Q: What is the starting design, and how does it sit?

A: It is an 89-residue minibinder against a response regulator transcription factor from the Terrabacteria group, possibly just one domain of it. Every structure and outcome here is computed, and none is measured.

Target: MPLTKRELEIVRLIAHDMTTREIANTLFISERTVETHVTNMLNKLGLNSRVQLTRWFASIHDTGPIVAANDT

Starting binder: MSPEERYERQKRLYQEGDAAYEELIDAQGGLSPADKGRALDAFSAYADRVIDGEDPDTAISAFLDVLRDVGIDAANIERFEADLREIVA

Modelled complex:
Amino acid sequence: MPLTKRELEIVRLIAHDMTTREIANTLFISERTVETHVTNMLNKLGLNSRVQLTRWFASIHDTGPIVAANDT
Amino acid sequence: MSPEERYERQKRLYQEGDAAYEELIDAQGGLSPADKGRALDAFSAYADRVIDGEDPDTAISAFLDVLRDVGIDAANIERFEADLREIVA
């Protein structure tokens, strides 16, 4: 799979309608860093937007519940 | 380690590390999107290794090797390395 663990975390959060700010707060990084991850994913997948990224994610996963919504 | 302790350690490593990383990328400039992506992936891997209890010196060395490979200047890497060592100390 071309996406990294971090990229998968971000796309999952985007698919659950989280804003860039909310994602940044959740992952403890800046909004700018979140946008860099999104750009990297778009480039890896040949996509052009967050909407296309969300649609791509839905097409491969059916956007079910987050697998590990727990604290370890 | 408790989930709360892991959460706090993860929070500190990412917050302080991300700030240093952004300064590094700003100072360097000129990296391709692919090289920026590769560097950012290495940052995430470094953080995971340290959080999982791996020797920080080993995790830092591997991260810096990626930064050298994508062509980040030695002076910028030296300053960044000092920042990382303070963060993990």
């Amino acid at each position: 799979m071309p996406l990294t663990k971090r990229e998968l975390e971000i796309v999952r959060l985007i698919a659950h309608d989280m804003t860039t700010r909310e994602i940044a707060n959740t992952l403890f990084i800046s909004e700018r860093t979140v946008e860099t991850h999104v750009t990297n994913m778009l480039n890896k997948l040949g996509l052009n937007s967050r909407v296309q990224l969300t649609r791509w994610f839905a097409s491969i996963h059916d956007t079910g519940p987050i697998v590990a919504a727990n604290d370890t | 380690m408790s989930p709360e302790e892991r959460y706090e350690r993860q929070k500190r490593l990412y917050q302080e590390g991300d700030a240093a990383y952004e300064e590094l990328i700003d100072a360097q400039g000129g990296l391709s999107p692919a090289d920026k992506g590769r560097a950012l992936d290495a940052f995430s891997a470094y953080a995971d290794r340290v959080i999982d209890g791996e020797d920080p010196d080993t995790a830092i060395s591997a991260f810096l090797d990626v930064l050298r490979d994508v062509g980040i200047d030695a002076a910028n890497i030296e300053r960044f390395e000092a920042d990382l060592r303070e963060i993990v100390a």

On the binder's first helix, Y7, K11, Y14 and Q15 gather around target loop residue F28, while D18, E22 and D26 face target S30, R32 and T33. On its second helix, L40 rests against a target helix and D41 pairs with target K44.

Q: Would G37L be a predicted step backward for this binder?

A: Yes, modelled binding worsens. G37, on the second helix, only grazes target N40. With leucine the binder has no reliable placement, perhaps because there is little room for a side chain.

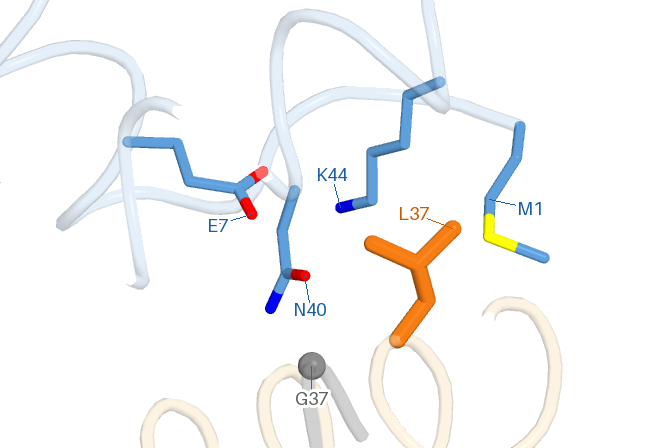
G37L near target E7, N40 and K44, with the old side chain gray, the new one orange and target residues blue. Each close-up shows one of several predicted models, with close polar atoms joined by dashes; the description keeps to bonds found in a majority of the models.

Q: What does D26S do to predicted affinity?

A: It lowers it. The aspartate forms a salt bridge with target R32, which neutral serine cannot do. That loss may be why the pose becomes uncertain.

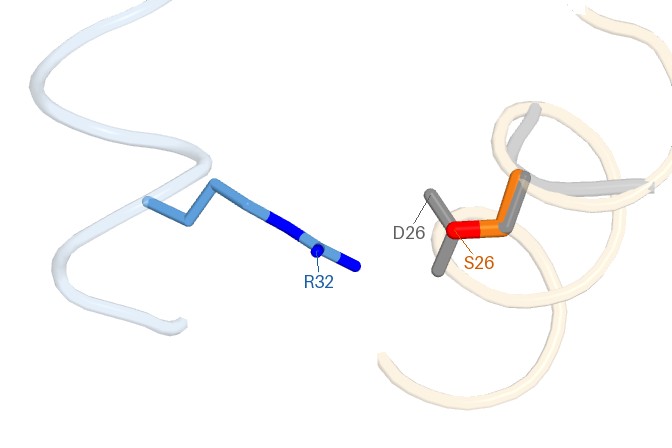
D26S, laid onto the earlier pose, with target R32.

Q: What is the expected affinity change for Y14W?

A: An increase, making this the new baseline. Tyrosine and tryptophan both pack against target R6, F28 and I29. The partners are the same, but the larger ring plausibly covers their nonpolar surfaces better.

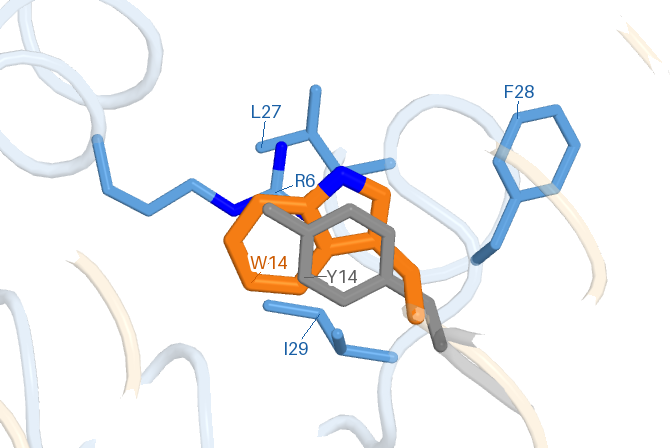
Y14W with target R6, L27, F28 and I29.

Q: Suppose D18G were present. Would the binder be predicted to bind more poorly?

A: Yes, much more poorly. D18 touches target I29 and T33 and hydrogen-bonds to T33 and to both the side chain and backbone of S30. Glycine offers none of this and can weaken a helix, and no dependable pose emerges.

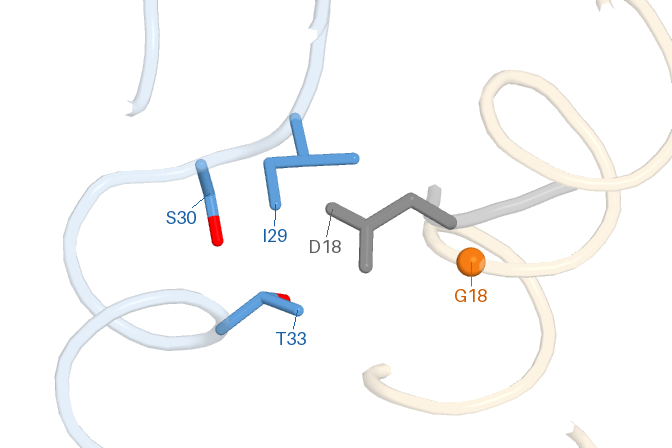
D18G with target I29, S30 and T33.

Q: Tighter or looser predicted binding after D41E?

A: Far tighter, and the baseline takes it on. Both acids touch target T4, salt-bridge target K44 and lie near the like charge of target E7. Elsewhere, binder E22 pairs with target R32 but loses its hydrogen bond to target T33. These contacts hardly explain so large a gain, though the extra carbon may position the charge better.

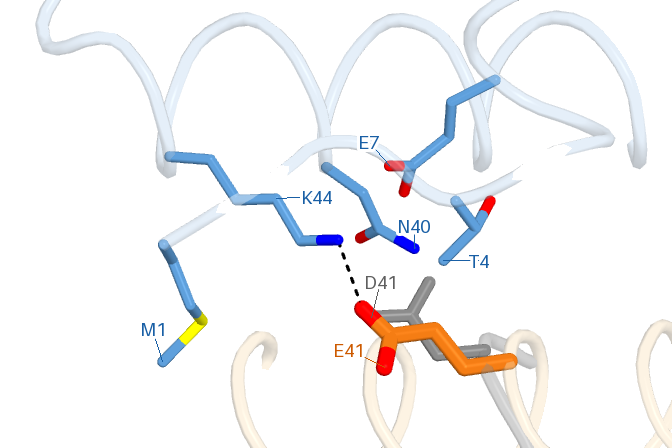
D41E with target T4, E7, N40 and K44.

Q: Would L40F+E41Q+S44T be a step backward in the predictions?

A: Yes, a big one, leaving the pose unresolved. In the baseline, L40 packs against target T33, T36 and H37, E41 pairs with target K44, and S44 touches target R6. This round adds bulk at two positions and removes a charge at the other, so no single change can be blamed.

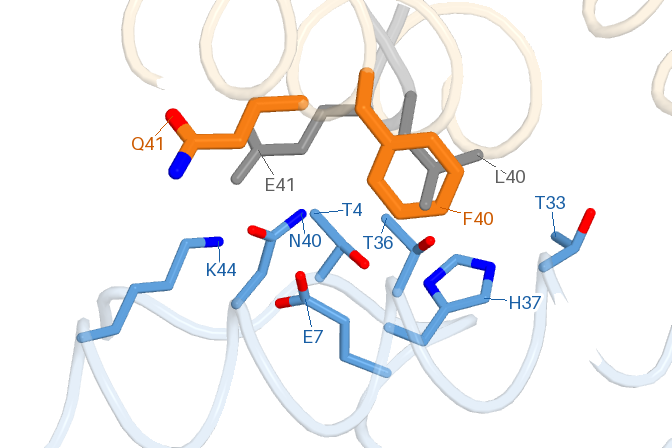
L40F+E41Q with target T33, T36, H37 and K44.

Q: What does L40H do to computed affinity?

A: It lowers it sharply, and the binder finds no convincing position. A flat, polar ring probably fits poorly where leucine nestles among target T33, T36 and H37.

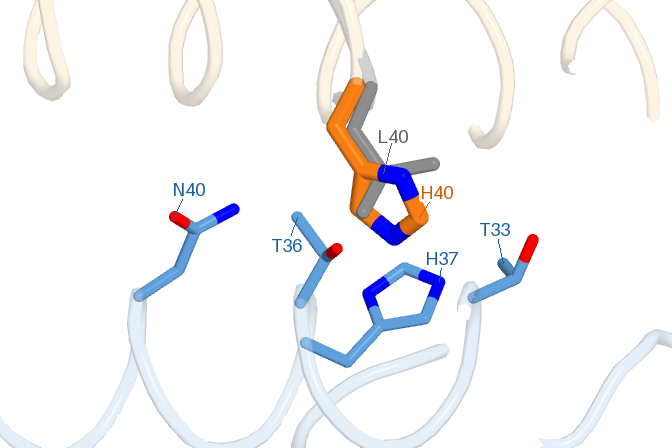
L40H, laid onto the earlier pose, with target T33, T36, H37 and N40.

Q: What affinity change is expected for E22D+E41I+S44D?

A: A large decrease, with no trustworthy pose. The round shortens the acid contacting target S30 and R32, removes the partner of target K44, and puts an acid where serine touches target R6. Their separate effects cannot be told apart.

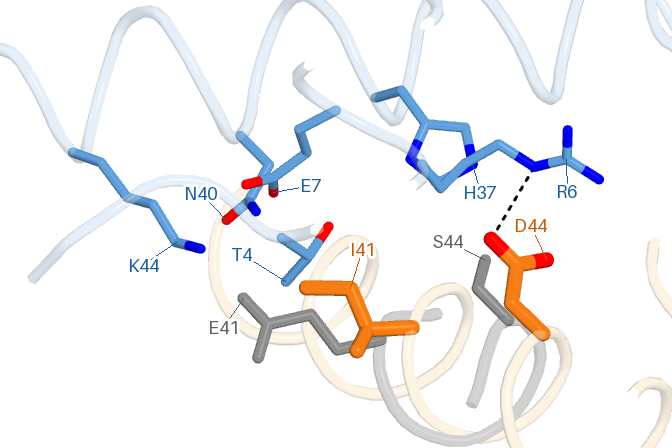
E41I+S44D with target T4, R6, E7 and K44.

Q: Suppose only E41Q were present. Would predicted binding be poorer?

A: Yes, far poorer, and the placement is again unclear. Glutamine keeps glutamate's length but lacks its charge. This suggests that the salt bridge to target K44 outweighs any repulsion from target E7.

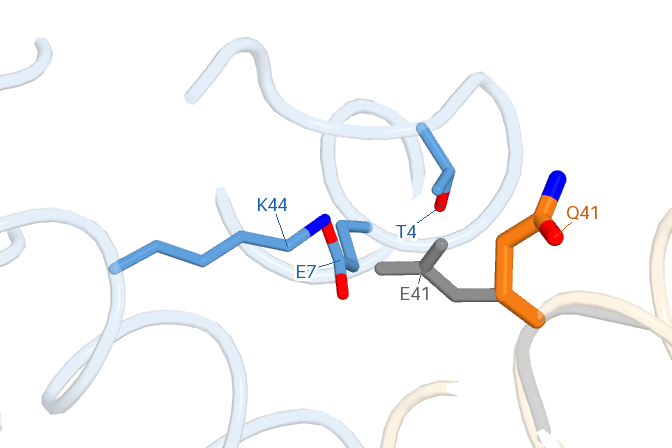
E41Q, laid onto the earlier pose, with target T4, E7 and K44.

Q: Is modelled binding tighter or looser after D18L?

A: Much looser, with no settled pose. Leucine has a branched shape like aspartate's but cannot accept hydrogen bonds from target S30 and T33. Taken with the glycine result, this suggests the site needs those bonds, whatever the bulk.

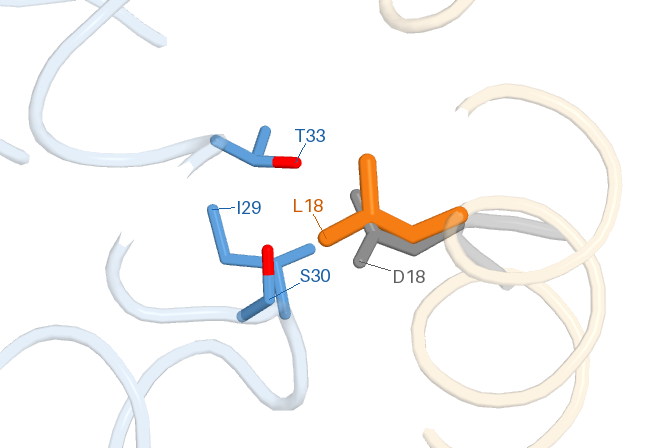
D18L, laid onto the earlier pose, with target I29, S30 and T33.

Q: Would L40A be an expected step backward?

A: Yes, a large one, and the pose is in doubt. Alanine suits a helix but is probably too short to cover target T33, T36 and H37 as leucine does.

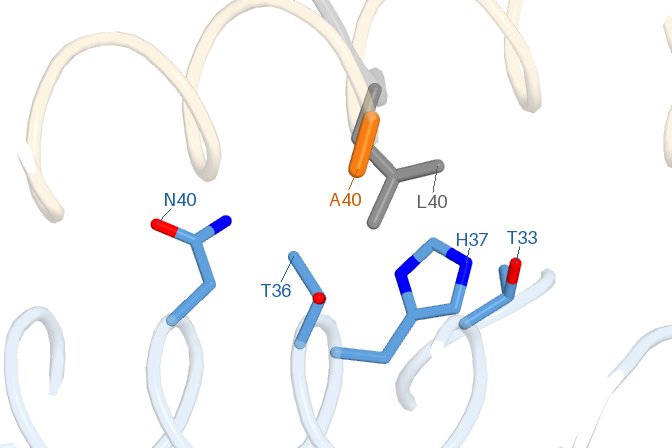
L40A with target T33, T36, H37 and N40.

Q: What does W14P do to predicted affinity?

A: It cuts it severely. Tryptophan lies against target R6, F28 and I29, whereas proline just brushes R6. The binder shifts, and its Y7, K11 and Q15 lose their contacts with target F28. A new salt bridge from binder D18 to target R6 does not compensate. Proline removes the ring and probably distorts the helix too.

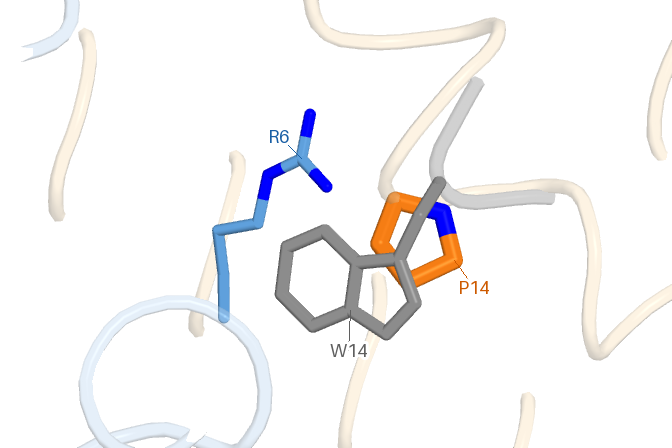
W14P and target R6, with the old binder laid onto the new pose.

Q: What is the expected affinity change for L40S?

A: A steep decrease, without a reliable pose. Serine is small and polar, so it likely gives up leucine's packing on target T33, T36 and H37. Both size and nonpolar character seem to matter here.

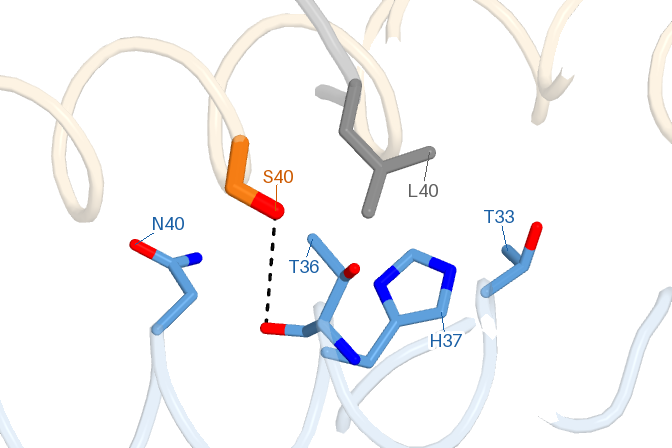
L40S with target T33, T36, H37 and N40.

Q: Suppose Q15W were present. Would this be a poorer binder in the predictions?

A: Yes, a far poorer one. Yet both residues pack against target F28 and keep a backbone-to-backbone hydrogen bond with it, so the contacts do not explain the drop.

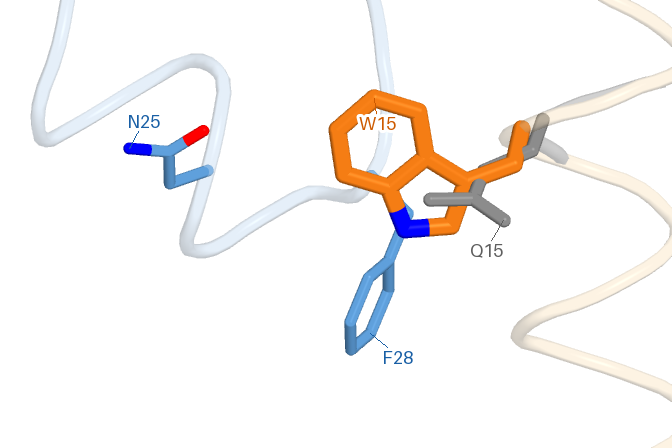
Q15W with target N25 and F28.

Q: Tighter or looser computed binding after D26R?

A: Far looser. The salt bridge to target R32 disappears, and the new arginine makes no lasting contact. Serine only removes the attraction, while arginine presumably adds repulsion, which fits its larger penalty.

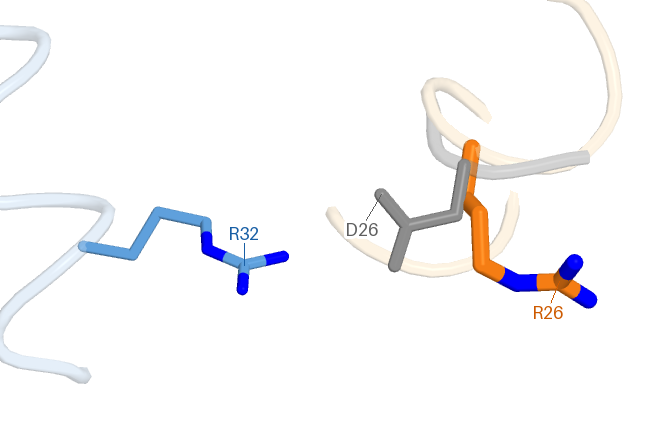
D26R with target R32.

Q: Would E22N be a predicted step backward?

A: No, a step forward, and it joins the baseline. Asparagine gives up the salt bridge to target R32 but still packs against it, keeps the hydrogen bond to target S30 and adds one to target T33. Binder D18 stops packing on T33. A neutral residue may sit more comfortably between the binder's acidic D18 and D26.

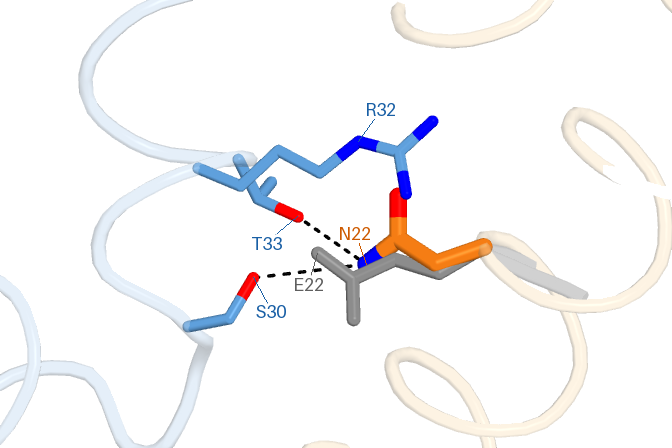
E22N with target S30, R32 and T33.

Q: What does L13I+Y21F+K36L do to modelled affinity?

A: It raises it, and all three changes enter the baseline. Positions 13 and 21, on the first helix, have no steady target contact before or after. On the second helix, leucine 36 packs against target T36, where lysine makes no stable contact. Binder D18 regains its packing on target T33, E41 gains a hydrogen bond to target N40, and Q15 stops packing on target F28. The new nonpolar contact may help, but no change is isolated.

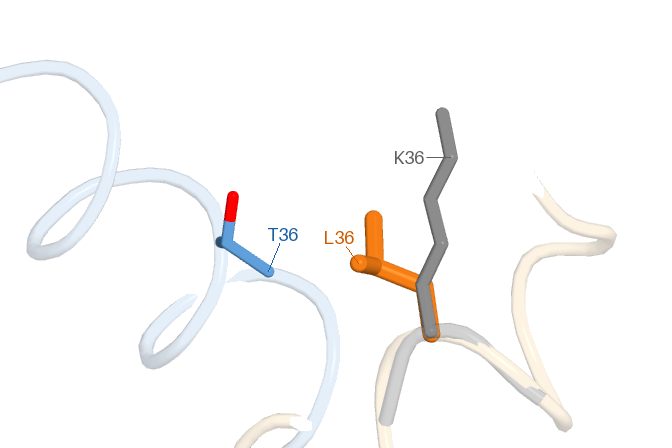
K36L with target T36.

Q: What affinity change is expected for N22L?

A: None to speak of, so asparagine stays. Leucine loses the hydrogen bonds to target S30 and T33 but still packs on target R32. Those bonds therefore look dispensable at this position, or are offset by nonpolar contact.

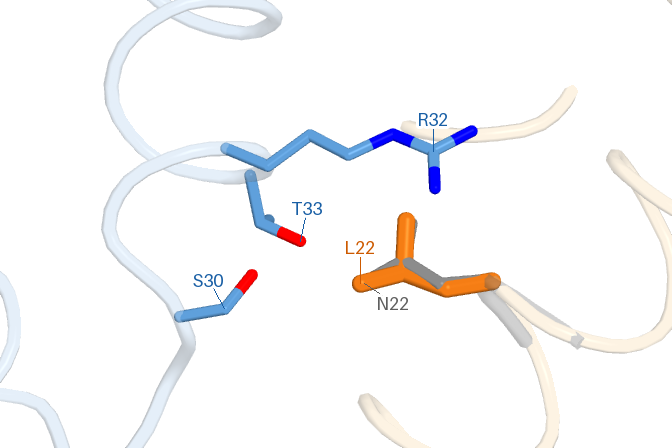
N22L with target S30, R32 and T33.

Q: Which design comes out best?

A: The one carrying L13I+Y14W+Y21F+E22N+K36L+D41E. It has a confidently modelled interface and is predicted to bind far better than the start.

Final binder: MSPEERYERQKRIWQEGDAAFNELIDAQGGLSPADLGRALEAFSAYADRVIDGEDPDTAISAFLDVLRDVGIDAANIERFEADLREIVA

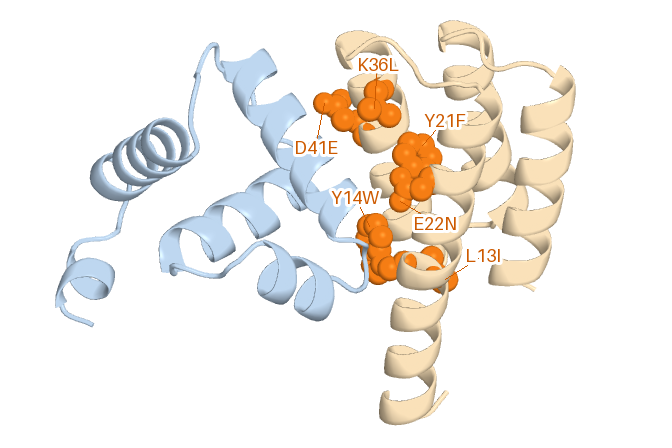
The final complex, with the target pale blue, the binder pale orange and side chains that differ from the start as orange spheres.

Q: What does this target want from a binder?

A: On the first helix, the predictions favor a large aromatic at 14 against target R6 and F28, aspartate at 18 to hydrogen-bond with target S30 and T33, and an acid at 26 for target R32. Position 22 does well with neutral asparagine or leucine.

On the second helix, they favor leucine at 40 against target T33, T36 and H37, and glutamate at 41 for target K44. Leucine at 36 appears useful, though it is supported only in combination.

They disfavor proline at 14, tryptophan at 15, leucine in place of glycine 37, and smaller or polar residues at 40. They also penalize removing the acids at 18, 26 or 41, or reversing the charge at 26.